Nanobody replacements against a bacterial DUF4440 protein

A tyrosine on a strand of the target, a bacterial DUF4440 domain-containing protein, forms a hydrophobic patch with an isoleucine and a methionine, bordered by proline-rich loops. All structures here are modeled, so every effect on binding is a prediction rather than a measurement.

Target sequence: MTELSDSALPADLDRVLRDYERAWRAGDAKAIASLFTEDGVLLQNHRPPIRGRPAIQAVYEGQPGSPLRLRALAYAGGDTVGYIVGGYRYGDAPHDIGKFTITLQRAPGKHWLISSDMDSMNAPPKPRPAPDTPAPTKTPPGSH

Starting nanobody: EVQLVESGGGLVQAGGSLRLSCVASGITVEDAFLAWYRQPPGNERDWVATIYGDITSYADSVKGRFTVSRDNAKNTLYLQMNSLEPEDTATYYCWDREDNIWGQGTLVTVSS

Predicted complex (target, then binder):
Amino acid sequence: MTELSDSALPADLDRVLRDYERAWRAGDAKAIASLFTEDGVLLQNHRPPIRGRPAIQAVYEGQPGSPLRLRALAYAGGDTVGYIVGGYRYGDAPHDIGKFTITLQRAPGKHWLISSDMDSMNAPPKPRPAPDTPAPTKTPPGSH
Amino acid sequence: EVQLVESGGGLVQAGGSLRLSCVASGITVEDAFLAWYRQPPGNERDWVATIYGDITSYADSVKGRFTVSRDNAKNTLYLQMNSLEPEDTATYYCWDREDNIWGQGTLVTVSS
């Protein structure tokens, strides 16, 4: 399937993604956690939710830096609440390997902070199965 | 439990080649996001390459010289290193992103 097209972000929203990339590239767990609100929530693929900057920082301590690239697919922003939907990849990878949604909060006219950050990896690309695989037919087990 | 075990390091002359292996257990390499990192003596670990499905990516310093691949039947990740330079001297690690698990590393020394 074709990847969704990029959305151009307003500068204040774009700064959030660029700051995230910079902190991630540096392997700077404190900088990553500082992008969140004090009570922010991290919702990593396959992990229970984590709340608060100290817990978020602990998740990233010792993780090596890498050249994360974030691109936006959709966004909205009001005075105090917003969101970005996007995809991510590393280095020169030709396609995104995952997607994310971040929700954002700010005092009016202030910098955006991340209130929640959820990511999910795409399934690894594999050859499409041959069309002779029948769709499963299901009879509900023991229902009725 | 996830375990990663690297092997294949050694001493090689500049311009030479080595292939590193990372044997995995507790995960299926076909489905995993795996990476190679390297740690030069006295320095931090630097990203080298990633593989996820058929998507690969490389650091600029190794692109065109290094190739990451896997053998699903052997549950093994490989790093083929060609045209080695003294600056490639490092301990090489494989990394499983989802579990944040490292192997023990394998030392590569490239002599001039």

Numbering is sequential along each chain, not by antibody convention. Initially, binder Phe33 covers the patch of target Tyr90, Ile97 and Met121. Each trial modifies the parent sequence, meaning the best design so far.

Trial 1 changes glycine 53 to aspartate and aspartate 54 to glutamate in CDR2. The glycine grazes target Pro124 and Pro125, and the original aspartate rests on Pro125. The pair comes out behind in the prediction. Binder Asp53 meets target Ala123 and forms a salt bridge with Lys126, but Glu54 finds no steady partner and neighboring residues lose contacts, possibly outweighing that gain.

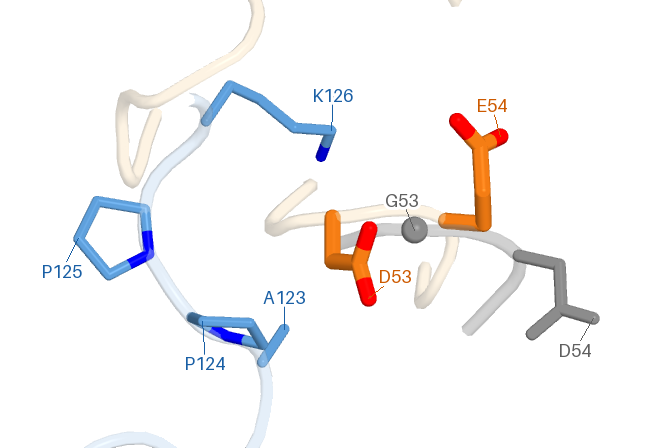
Glycine 53 to aspartate and aspartate 54 to glutamate near target Ala123 through Lys126, with old side chains gray, new ones orange and target residues blue. These views use one predicted model apiece and draw its polar contacts as dashes; some don't hold up in repeat predictions, and the text doesn't count them.

Trial 2 changes aspartate 31 to proline in CDR1 and serine 57 to alanine in CDR2. The aspartate pairs with target Lys126, while the serine hydrogen-bonds to the target Tyr90 backbone and touches Asp92 and Ala93. The result is computed to be strongly unfavorable. The proline only brushes target Pro124, and the alanine keeps just Ala93. Losing both polar links probably contributes.

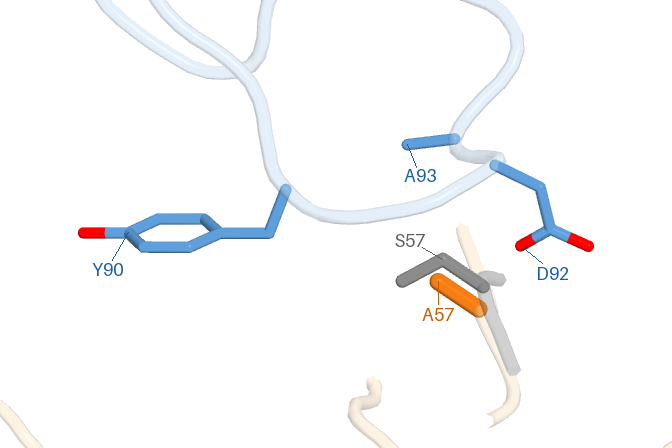
Serine 57 to alanine beside target Tyr90, Asp92 and Ala93.

Trial 3 changes tyrosine 52 to leucine in CDR2. The tyrosine lies against target Ile97, Met121, Ala123 and Pro124 and hydrogen-bonds to the Asn122 backbone. This replacement is predicted to destabilize the complex. Leucine retains much of the packing but loses Pro124 and the hydrogen bond, suggesting that hydrophobicity alone is insufficient.

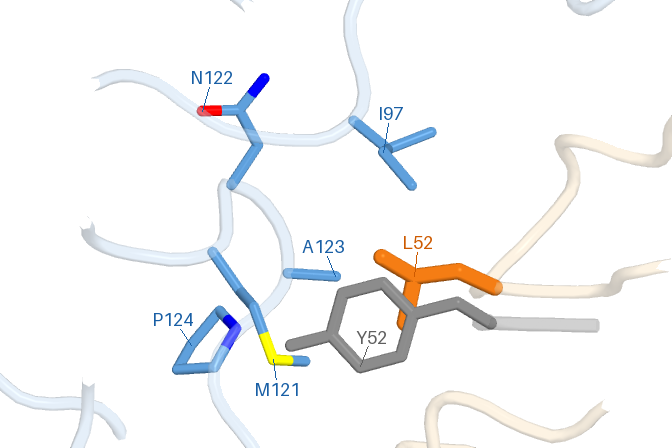
Tyrosine 52 to leucine against target Ile97 and Met121 through Pro124.

Trial 4 changes phenylalanine 33 to tyrosine in CDR1 and arginine 97 to asparagine in CDR3. The phenylalanine covers the hydrophobic patch, and the arginine hydrogen-bonds to target Tyr90. In the prediction, this design comes out far behind. It has no reliable modeled placement, so contacts cannot explain why.

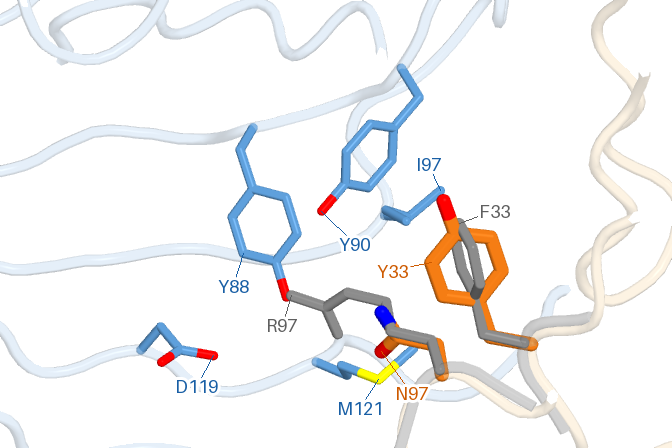
Phenylalanine 33 to tyrosine and arginine 97 to asparagine near target Tyr90, Ile97 and Met121.

Trial 5 combines phenylalanine 33 to tyrosine with tyrosine 52 to arginine. Both original rings touch target Ile97 and Met121. The combination is predicted to be very harmful, and the binding geometry is again uncertain. Adding a hydroxyl and a charge at a hydrophobic surface may be costly.

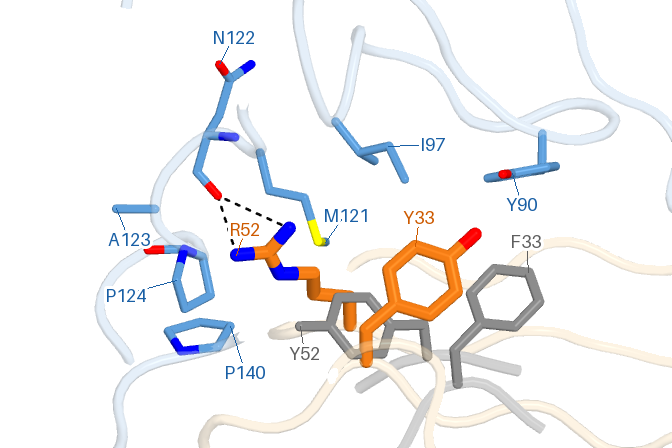
Phenylalanine 33 to tyrosine and tyrosine 52 to arginine near target Tyr90, Ile97 and Met121.

Trial 6 changes tyrosine 52 to glutamine at the patch and glutamate 98 to leucine in CDR3. The glutamate hydrogen-bonds to target His46 and, through its own backbone, to Arg47. Together they are predicted to destabilize the complex greatly. Glutamine hardly reaches the target, and leucine touches His46 without either bond. Two weakened regions likely share the cost.

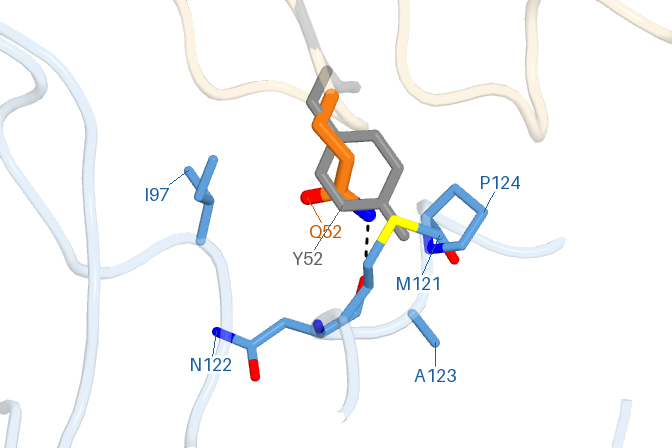
Tyrosine 52 to glutamine beside target Ile97, Met121 and Asn122.

Trial 7 changes glutamate 30 to tryptophan in CDR1 and arginine 97 to aspartate. The old residues contact target Lys126 and Tyr90, respectively. The pair is computed to be unfavorable. Tryptophan spreads across target Pro124 through Pro127, but aspartate abandons Tyr90, and binder Trp95 leaves target Pro64. Peripheral packing apparently fails to offset central losses.

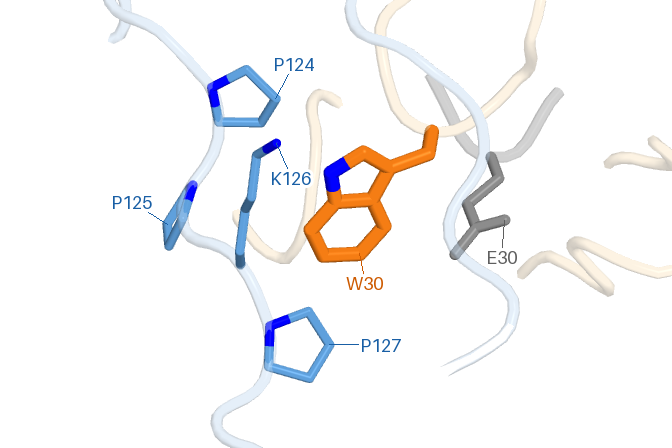
Glutamate 30 to tryptophan along target Pro124 through Pro127.

Trial 8 changes only aspartate 31 to proline, at the residue paired with target Lys126. It is predicted to be harmful. Proline skims target Pro124, cannot form the salt bridge and may constrain CDR1. The penalty is smaller than in trial 2, implying that binder Ser57 contributes independently.

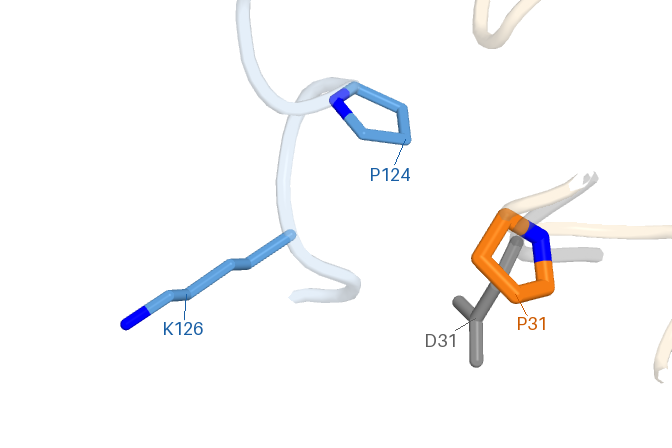
Aspartate 31 to proline near target Pro124 and Lys126.

Trial 9 changes glycine 53 to tyrosine, where the glycine scarcely meets target Pro124 and Pro125. It comes out ahead in the prediction and becomes the parent sequence. The ring settles against target Ala123 and Pro124. Covering this nonpolar surface probably outweighs the packing lost elsewhere, including that of binder Tyr52 on target Pro124.

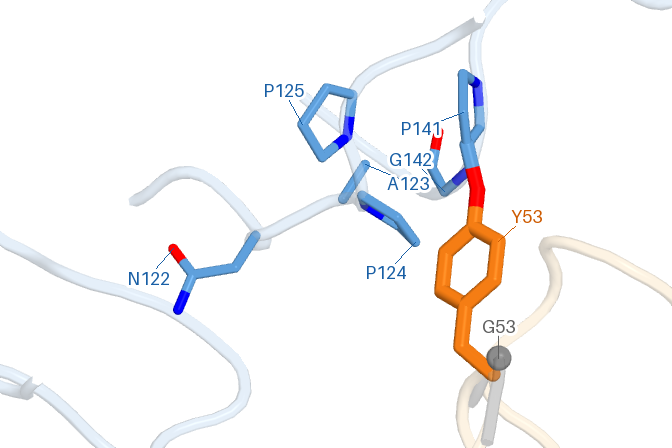
Glycine 53 to tyrosine beside target Ala123, Pro124 and Pro125.

Trial 10 changes tyrosine 52 to tryptophan and, in CDR3, asparagine 100 to serine. The tyrosine bonds to the target Asn122 backbone, while the asparagine lightly contacts target Val59 and Glu61 through Gln63. The outcome is computed to be highly unfavorable. Tryptophan still covers Ile97 and Met121 on the target but lacks the hydrogen bond, and serine has no stable contact. The tyrosine hydroxyl may matter more than ring size.

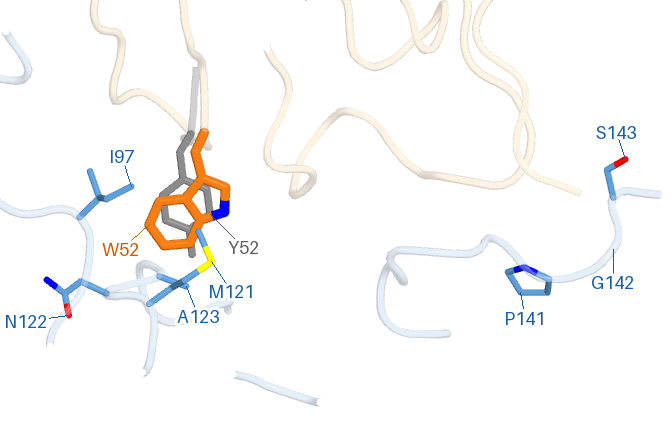
Tyrosine 52 to tryptophan against target Ile97, Met121, Asn122 and Ala123.

Trial 11 changes arginine 97 to phenylalanine and aspartate 99 to asparagine in CDR3. The arginine bonds to target Tyr90, and the aspartate forms a salt bridge with target Arg47. Predicted to be helpful, the pair enters the parent sequence. Phenylalanine packs against Tyr90, asparagine hydrogen-bonds to Arg47, and binder Glu98 gains contacts with target Asn45 and Met121. Aromatic packing is a plausible cause, although neither replacement is isolated.

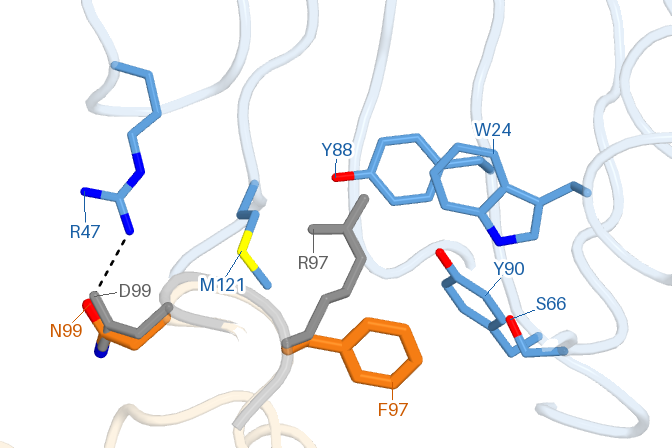
Arginine 97 to phenylalanine and aspartate 99 to asparagine near target Arg47, Ser66 and Tyr90.

Trial 12 changes tyrosine 53 to phenylalanine, at the ring covering target Ala123 and Pro124. This is predicted to be harmless but no improvement, so tyrosine stays. Both contacts persist, suggesting that this position's hydroxyl is dispensable.

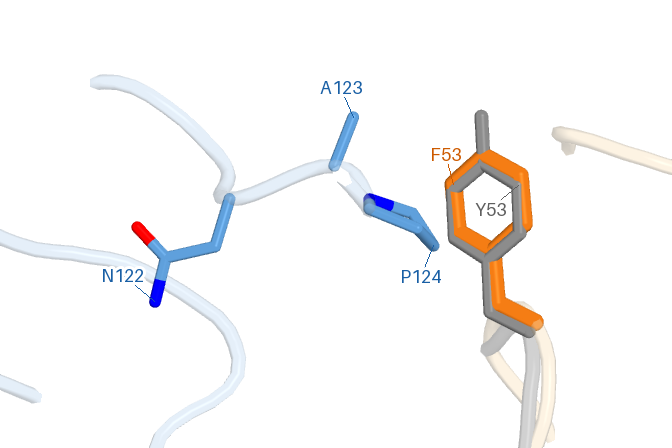
Tyrosine 53 to phenylalanine beside target Asn122, Ala123 and Pro124.

Trial 13 changes tyrosine 52 to serine and phenylalanine 97 to leucine. Between them, these rings touch target Tyr90, Ile97, Met121 and Asn122. The design comes out behind in the prediction. Serine retains only Ile97, and leucine just grazes Tyr90, so the smaller side chains probably leave the patch poorly covered.

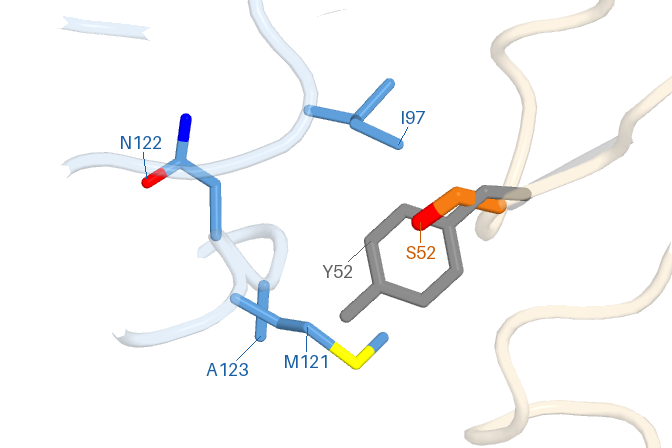
Tyrosine 52 to serine near target Ile97, Met121 and Asn122.

Trial 14 changes tyrosine 58 to alanine in CDR2, where the binder backbone hydrogen-bonds to target Asp92. The effect is computed to be roughly neutral, and the parent sequence stands. Alanine keeps the bond, presumably because it requires no particular side chain.

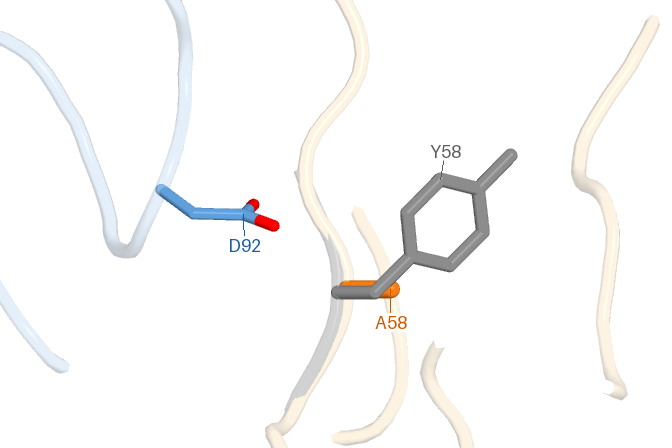
Tyrosine 58 to alanine beside target Asp92.

Trial 15 changes tyrosine 53 to glycine and phenylalanine 97 to lysine. The tyrosine covers target Ala123 and Pro124, and the phenylalanine meets target Tyr90. These replacements are predicted to destabilize the complex. Lysine still reaches Tyr90, but glycine offers little packing, and CDR3 loses hydrogen bonds to target Asn45 and Arg47. Reversing trial 9 likely explains part of the loss.

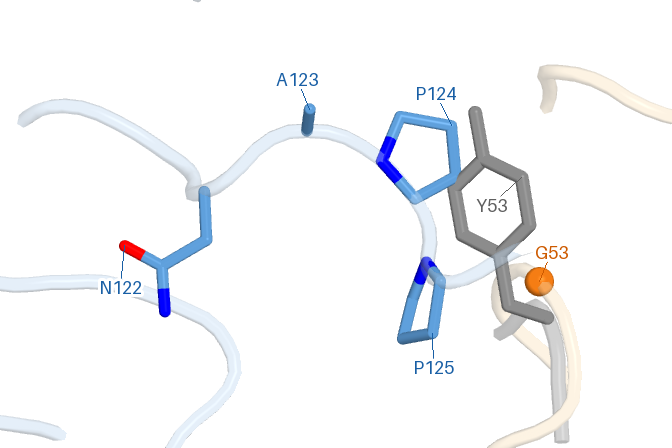
Tyrosine 53 to glycine near target Asn122 through Pro125.

Trial 16 changes phenylalanine 33 to leucine and asparagine 100 to lysine. The phenylalanine spans the hydrophobic patch, whereas the asparagine now only brushes target Glu61. The pair is predicted to stabilize the complex and is carried forward. Leucine keeps target Ile97 and Met121 but releases Tyr90. Lysine lies along target Val59, hydrogen-bonding to its backbone and to Gln63. These new bonds may drive the gain, though the two effects cannot be separated.

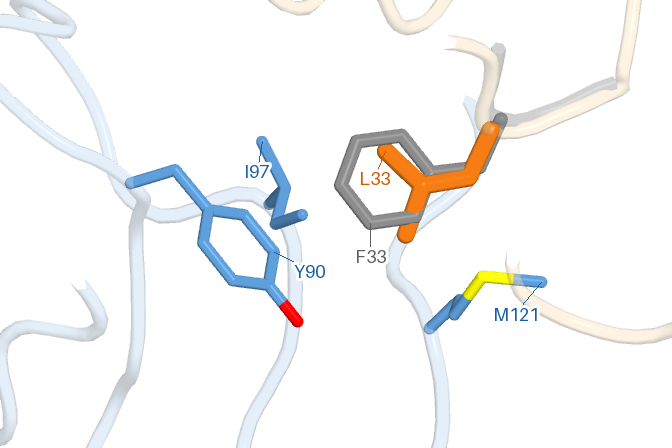
Phenylalanine 33 to leucine beside target Tyr90, Ile97 and Met121.

Trial 17 changes leucine 33 to tyrosine and tyrosine 53 to serine. The leucine touches target Ile97 and Met121, and the original tyrosine touches Ala123 and Pro124. This variant comes out far behind in the prediction. Binder Tyr33 hydrogen-bonds to target Tyr90, yet binder Phe97 loses target Ser66 and Tyr90, and the serine keeps only Pro124. Crowding at the patch may compound the loss of the CDR2 ring.

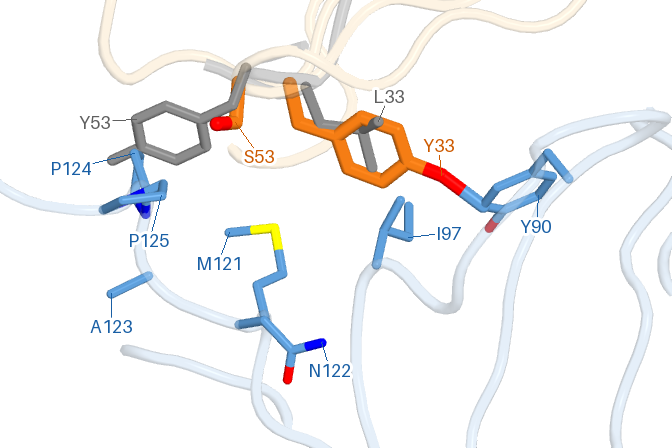
Leucine 33 to tyrosine and tyrosine 53 to serine near target Tyr90, Ile97, Met121 and Pro124.

Trial 18 changes isoleucine 55 to threonine in CDR2, at a side chain resting on target Ile97. It comes out about level in the prediction and is not retained. Threonine preserves the contact, perhaps because it is similarly branched.

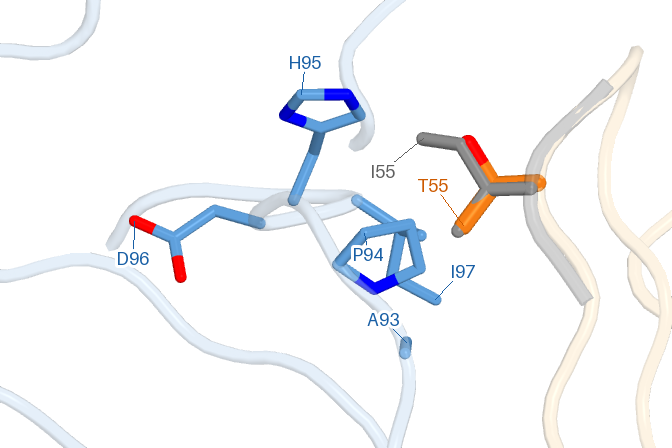
Isoleucine 55 to threonine beside target Ala93 through Ile97.

The best design carries Leu33, Tyr53, Phe97, Asn99 and Lys100 from trials 9, 11 and 16. It comes out far ahead of the start in the prediction, with a confidently modeled interface.

Final nanobody: EVQLVESGGGLVQAGGSLRLSCVASGITVEDALLAWYRQPPGNERDWVATIYYDITSYADSVKGRFTVSRDNAKNTLYLQMNSLEPEDTATYYCWDFENKIWGQGTLVTVSS

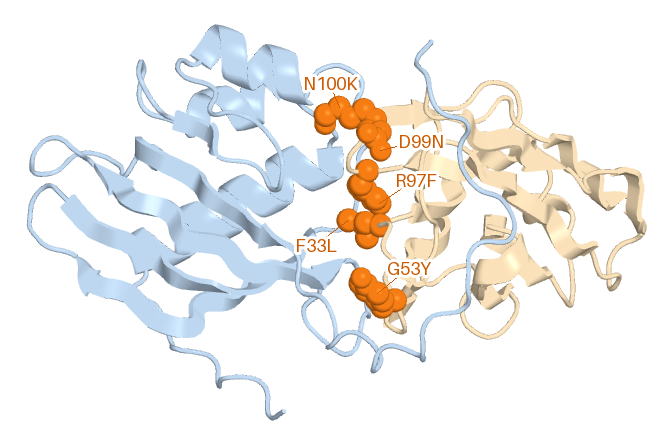
The final complex, with the target pale blue, the binder pale orange and side chains that differ from the start as orange spheres.

The predictions favor covering target Tyr90, Ile97 and Met121 with a nonpolar side chain at binder position 33, tyrosine at 52 and phenylalanine at 97. Binder Tyr52 also bonds to the target Asn122 backbone, and either tyrosine or phenylalanine at binder position 53 suits target Ala123 and Pro124.

Around this center, they favor hydrogen-bonding partners: binder Ser57 for the target Tyr90 backbone, binder Glu98 and Asn99 for target Asn45 through Arg47, and binder Lys100 for target Val59 and Gln63. Binder Tyr37, Trp47, Trp95 and Trp102 cover the target loop around Pro64 and Pro67, and binder Lys63 pairs with target Asp92, although none is varied. On the binder, threonine at 55 and alanine at 58 are tolerated. The predictions argue against replacing Tyr52, removing the Ser57 hydroxyl or placing proline at 31. They also discourage tyrosine at 33, although it appears only alongside other replacements.